The target is a polyketide cyclase/dehydrase/lipid transport protein from Actinophytocola.

Target sequence: MSQYEIRLASSRDAARVHAALCRVEDVPAHAPDVLSVSRDGDTSSWVLSFRGHPVRWTQRDHHDGLRGEFNQVDGDFVALSGEWAVEPDGEGSTVAYRLSVRTSVPHLAGAIEPMVARALSRAALSVAGPVRVLAGAAVLADPVLSGRS

Starting antibody Fv, with heavy (HC) and light (LC) chains each numbered sequentially: VH: DVQLQESGPSLVKPSQTLSLTCSVTGDSITYMDGSWIRKFPGNRLEYMGYVTFLERLNYNPSLKSRISITRDTSKNQYYLDLNSVTTEDTATYYCANGFYDYWGQGTLVTVSA VL: DIVLTQSPATLSVTPGNSVSLSCRASQSVSDELHWYQQKSHESPRLLIKFANRLESGIPSRFSGSGSGTDFTLSINSVETEDFGMYFCQQSRKLPYTFGGGTKLEIK

This is the structural model for those sequences.
């Protein structure tokens, strides 16, 4: 199971950043590789383009205070979960974003898991933006350039 | 540049198994989904099933007891088996990728005694 | 199963005029509604995915709109090469389903 973390500083206040992160259905507008997010109650269904092919899942979302968490309830991964927290910082805010992903195809995991983590982390960064990366910038690295699983 | 091509028998007798192959050229199926769709006389399209590159299978419940979809990445092919066919399975059969942006040419399969 | 109802069943148009084709879902499909063209003796061709994303290589006179249950494919200034069948398809809920089609023909 691969785990990823990124920390961001935003000039936007915490309430605005938190509200933006909660509107998961807006992610496709900010992240072109996320083709669709649709909500049904406390779940959201996602379609991510990987090398021009769909990766699909449904996750349960929970949003409370300045926090959020999600976990896959059905979909293409063995497991997908994450959490994020927004904290005020002067007139701006900071975001801590973490996720874990495991695929059922071990020999492809080195290509898929980093790409999913990059796509979701870039989506969070774009939604929270403009931001400065405080820590965890490696999650944003292009997995293809690494040449490794 | 990606091309899909169906192959298999054009005539199958009732109660037999229909077996089709989808050959893919122009790219590897390692990261590609394989889907099967059929078109009945009268222009009705029906989703049959798919296998994802993450090896997740899904079948239309109307076919679930009769359908099998597999792949062989070393041959760059997908396969469809449909058991216990009847004349109602007469259709043009297509293979397609995961977003249906590439389709094969289609192959007409007639089920007749 | 989610039923997709396309209307009209047949649409006659003079080349150069614009048309709109309707697809209505029996329950919400969010934005997971896709449009295909199929000409006689050809395979279906993807035009628009996710309601409004124009596929690469498709002329810009094609556009899509809608979400939830009501969707429209628009063709601005129809050309003679556009005549044929048009299908909508949903990918929100398994099994995926297709509409019955709209035939676009020359008036």

All structures and effects on binding here are computed, so they are plausible estimates rather than measurements.

## Variant 1

What happens when LC F50Y and LC S91R are made in the starting design?

Prediction: The effect is strongly negative. In the baseline, LC F50 in CDR-L2 rests against target L35, S36 and V47, and LC S91 in CDR-L3 grazes target R56. The variant has no reliable pose. An arginine beside target R56 could be repelled, and a hydroxyl could disturb the nonpolar packing, but neither mutation is isolated.

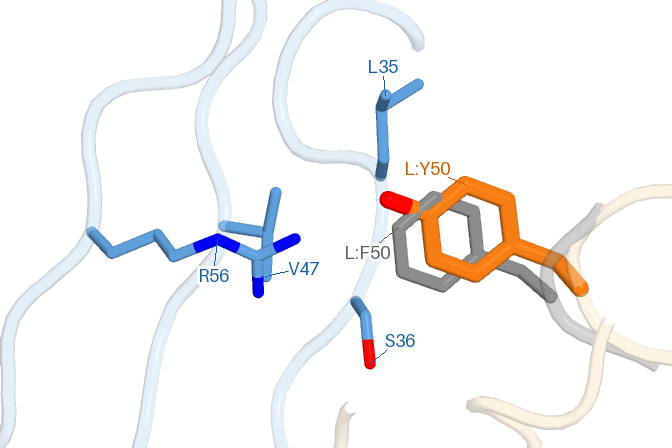
LC F50Y near target L35, S36, V47 and R56, with the old side chain gray, the new one orange and the target blue. Here and below, any dashes link polar atoms that lie close in one sampled model; the description keeps to bonds found in a majority of the models.

## Variant 2

Does LC E32Q, in CDR-L1, help or hurt?

Prediction: It is expected to help. The glutamate's salt bridge to target R56 becomes a hydrogen bond from glutamine. The contacts alone do not explain the gain, though a neutral amide may cost less to shield from water. This variant becomes the baseline.

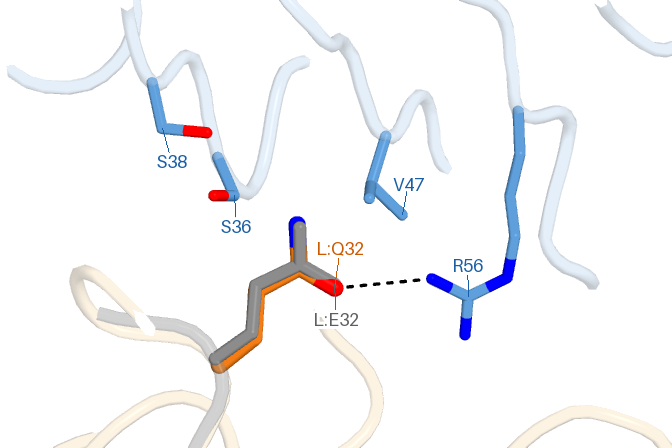
LC E32Q with target S36, S38, V47 and R56.

## Variant 3

How do HC F53Y and HC R56Q, both in CDR-H2, fare together?

Prediction: The variant scores far below the baseline. HC F53 lies against target F50, V55 and I112, while HC R56 hydrogen-bonds to the backbone of target G75 and leans on target D76. After the change, no dependable pose emerges. A hydroxyl may be unwelcome in that hydrophobic patch, but the pair leaves the cause open.

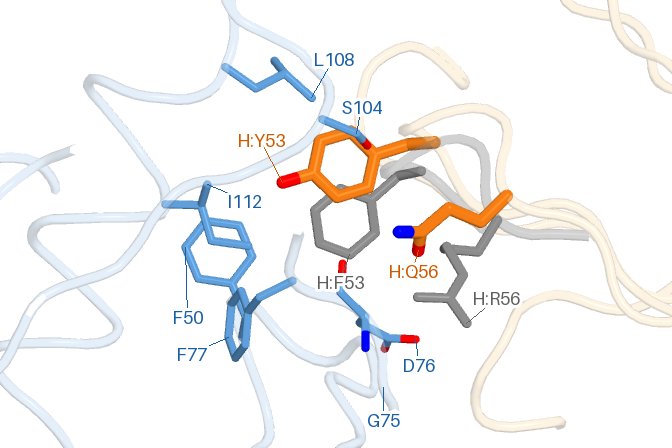
HC F53Y and HC R56Q laid onto the baseline pose, with target F50, G75, D76, F77, S104, L108 and I112.

## Variant 4

What is the effect of combining HC F99L with LC F50Y?

Prediction: A much weaker binder is expected. HC F99 in CDR-H3 spans target L35, V47, S49, G52, H53 and P54. The smaller leucine no longer reaches V47 or S49. LC Y50 keeps the phenylalanine's partners, and a new salt bridge from HC D33 to target R56 does not rescue the variant. Lost packing is a plausible cause, although LC F50Y has now appeared in two poor variants and may contribute.

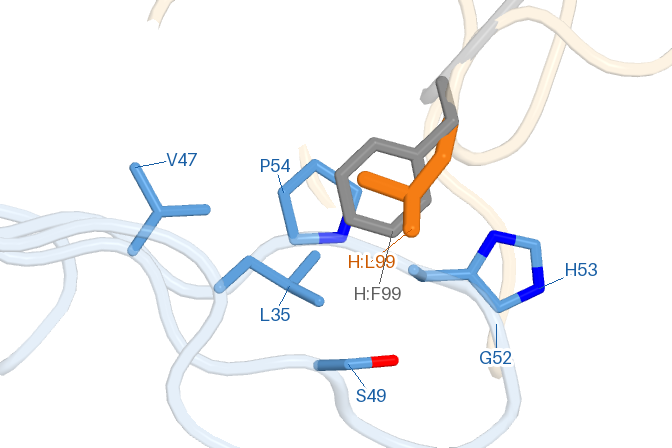
HC F99L with target L35, V47, S49, G52, H53 and P54.

## Variant 5

What does HC L54S do in CDR-H2?

Prediction: It is expected to reduce affinity sharply. The leucine fits against target D76, T103 and I112, and its backbone hydrogen-bonds to target S104. With serine, the antibody adopts a different pose, in which HC S54 hydrogen-bonds to target E69. The leucine's nonpolar bulk probably helps anchor the loop in its original place.

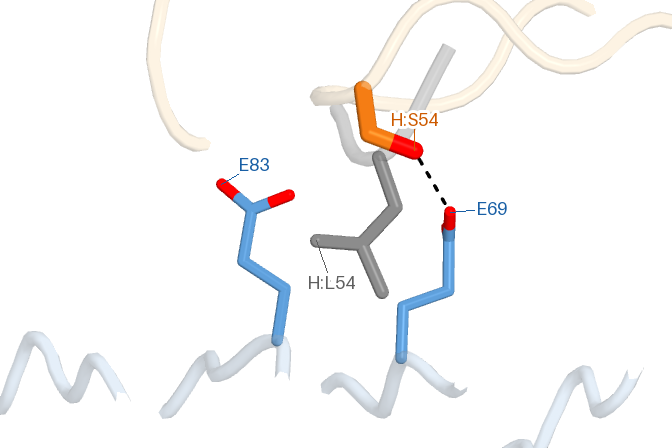
HC L54S with target E69 and E83, the old binder laid onto the new pose.

## Variant 6

How does HC Y31Q, in CDR-H1, compare with the baseline?

Prediction: It scores far lower. The tyrosine lies against target F50 and R51. Glutamine keeps the backbone hydrogen bond to target H53 and forms a hydrogen bond to target R51, but gives up the ring's packing. HC L54 also loses touch with target T103. A broad aromatic surface seems to be worth more here than an added polar contact.

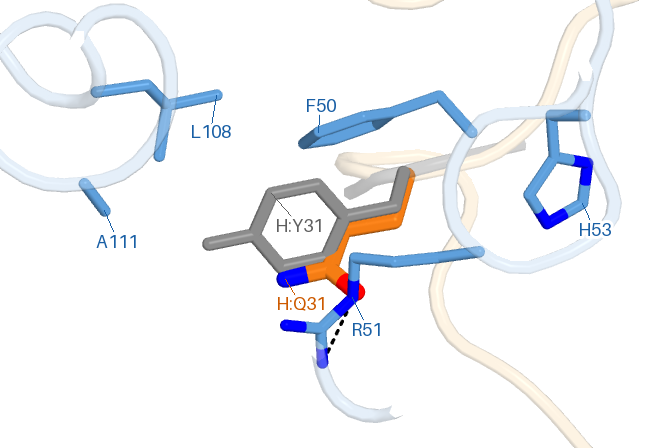
HC Y31Q with target F50, R51, H53, L108 and A111.

## Variant 7

What follows from HC T52N together with LC S91D?

Prediction: The pair is expected to enhance affinity. HC T52 in CDR-H2 has no lasting target contact, whereas asparagine hydrogen-bonds to target D76. LC S91 only brushes target R56, whereas aspartate presses against it and forms a salt bridge. Elsewhere, HC F53 gains contact with target H53, while packing is lost between HC F99 and target S49 and between LC R53 and target L35. Both new side chains complement a target charge, so either could be responsible. Both enter the baseline.

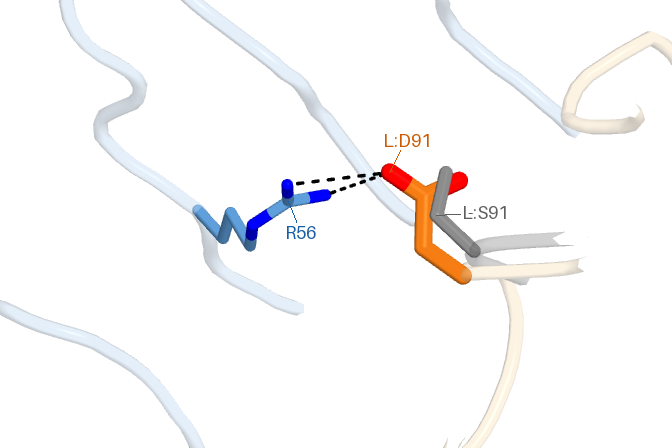
LC S91D with target R56.

## Variant 8

Is the binder stronger or weaker with HC R56V and LC R92T?

Prediction: It is expected to be much weaker. In this baseline, HC R56 forms salt bridges with target D74 and D76 and hydrogen-bonds to the backbone of target G75. Valine merely touches D76. In CDR-L3, LC R92 hydrogen-bonds to target S38 and S45, while the shorter threonine makes no stable contact. Polar links vanish on both chains, so the drop cannot be assigned to one.

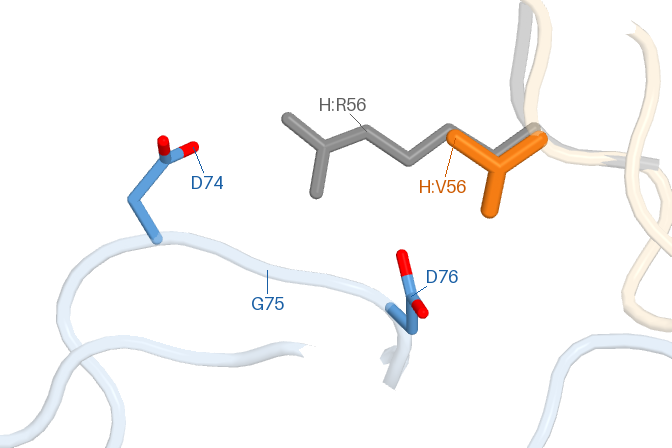
HC R56V with target D74, G75 and D76.

## Variant 9

What comes of pairing HC F53I with LC Y96R?

Prediction: The effect is negative. HC F53 contacts target F50, H53, V55, L108 and I112, and isoleucine retains only F50 and L108. LC Y96 in CDR-L3 hydrogen-bonds to target R56, and its replacement puts a positive charge beside that arginine. Thinner packing and charge repulsion could each contribute.

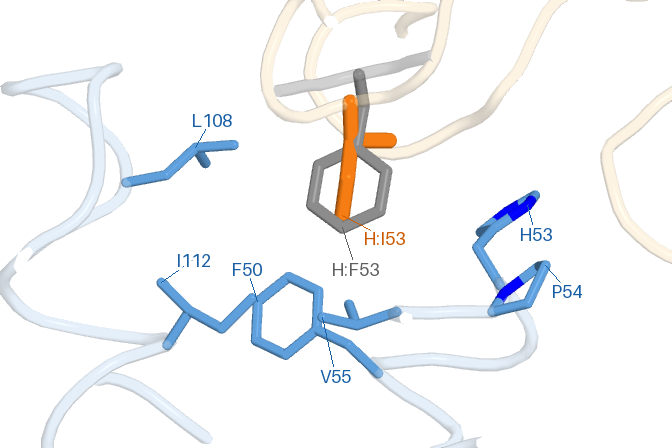
HC F53I with target F50, H53, P54, V55, L108 and I112.

## Variant 10

How does the design respond to HC G34L and LC Y96W?

Prediction: The variant scores above the baseline. Tryptophan trades the tyrosine's hydrogen bond for packing against target R56, whose flat, charged end suits a large aromatic ring. HC position 34 in CDR-H1 has no consistent target contact before or after, so any effect is probably indirect.

Nearby, HC Y31 reaches target I112, HC L54 reaches target V55, and HC D33 hydrogen-bonds to target H53. That histidine loses its contact with HC F53 and its backbone hydrogen bond with HC Y31. The credit cannot be divided, and both mutations are carried forward.

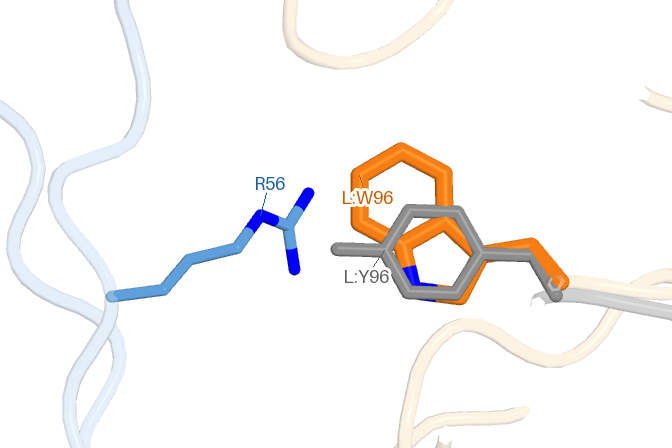
LC Y96W with target R56.

## Variant 11

What happens with HC R56G alone?

Prediction: The variant scores about level with the baseline, which stays in place. Glycine gives up the salt bridges to target D74 and D76 and the hydrogen bond to target G75, so the contacts do not account for the result. Perhaps these bonds only just repay the cost of displacing water. This suggests that the drops in variants 3 and 8 owe more to HC F53Y and LC R92T, although the baselines and replacement residues differ.

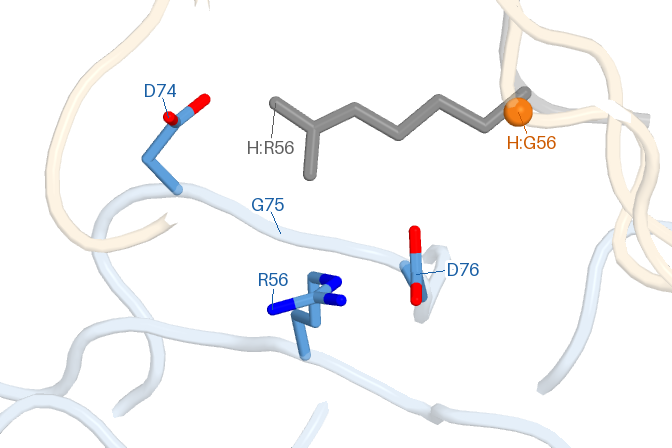
HC R56G with target R56, D74, G75 and D76.

## Variant 12

Do HC T30I and LC F50S enhance or reduce affinity?

Prediction: They are expected to reduce it greatly. HC position 30 in CDR-H1 touches target L108 either way. LC F50 covers target L35 and S36, but serine scarcely reaches L35. LC K49 and LC R53 pick up contact with target L35, and LC Q32 with target V47. Meanwhile, HC Y31 loses target F50, and HC D33 loses target H53 and P54. Removing the ring is the likelier cause, though it is not tested alone.

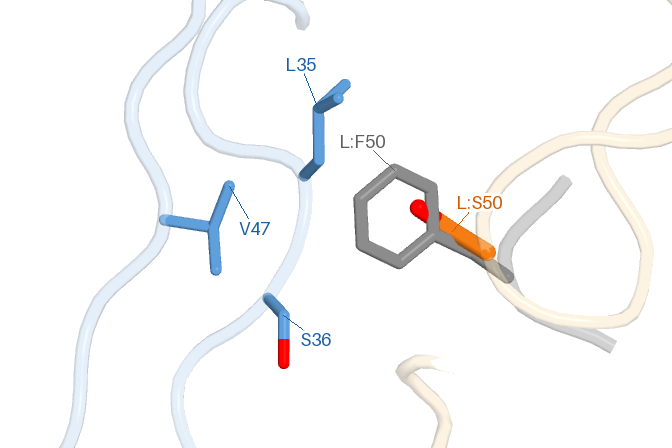
LC F50S with target L35, S36 and V47.

## Variant 13

What is the effect of HC D33S, in CDR-H1?

Prediction: It is roughly neutral. Aspartate hydrogen-bonds to target H53 and rests on target P54. Serine keeps a link to H53 through a backbone hydrogen bond but loses P54, and LC D91 no longer packs against target R56. The negative charge at HC position 33 appears dispensable. The baseline is retained.

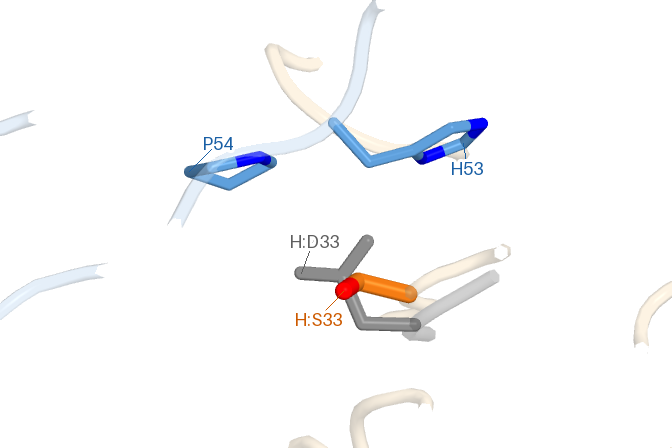
HC D33S with target H53 and P54.

## Variant 14

How do HC T30V and LC D91T fare together?

Prediction: Affinity is expected to stay about the same. Valine, similar in shape to threonine, still touches target L108. LC T91 loses the salt bridge and only skims target R56, while LC F50 gains contact with target V47 and LC R53 with target L35. The salt bridge thus seems nonessential, unless these other changes offset its loss. Neither mutation is kept.

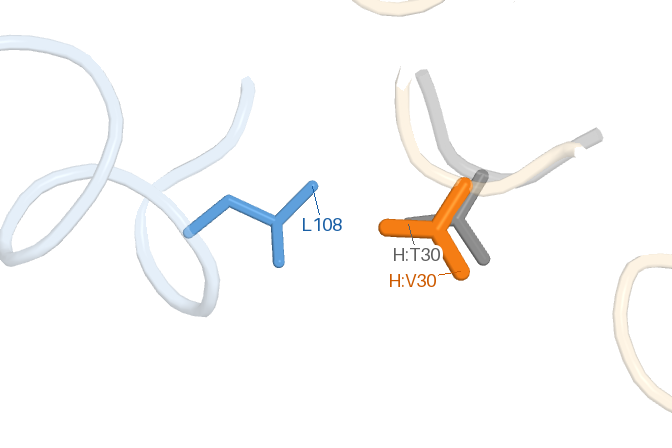
HC T30V with target L108.

## What the target wants

The best design is variant 10, which carries HC G34L, HC T52N, LC E32Q, LC S91D and LC Y96W. It scores far above the starting design, and its interface is predicted with confidence.

Final sequence: VH: DVQLQESGPSLVKPSQTLSLTCSVTGDSITYMDLSWIRKFPGNRLEYMGYVNFLERLNYNPSLKSRISITRDTSKNQYYLDLNSVTTEDTATYYCANGFYDYWGQGTLVTVSA VL: DIVLTQSPATLSVTPGNSVSLSCRASQSVSDQLHWYQQKSHESPRLLIKFANRLESGIPSRFSGSGSGTDFTLSINSVETEDFGMYFCQQDRKLPWTFGGGTKLEIK

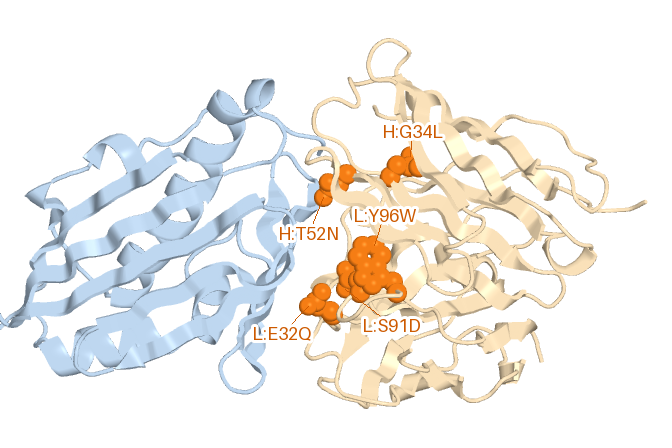
The final complex, with the target pale blue, the binder pale orange and side chains that differ from the start as orange spheres.

The predictions favor large aromatic or hydrophobic side chains at the core. The clearest evidence is for HC Y31, against target F50, R51, L108 and I112, and HC L54, against target V55, T103 and I112. Paired mutations also support phenylalanine at HC 53, on the same hydrophobic patch, and at HC 99 and LC 50, around target L35.

Near target R56, they favor neutral glutamine at LC 32, aspartate or threonine at LC 91, and tryptophan at LC 96. Asparagine at HC 52 suits target D76, and arginine at LC 92, reaching target S38, appears worth keeping. Of these, only the glutamine is tested alone. HC 33 tolerates serine and HC 56 tolerates glycine, so a salt bridge or hydrogen bond in a model need not mean a side chain is essential.

The predictions argue against shrinking the core side chains or making them more polar and, less directly, against placing another positive charge beside target R56.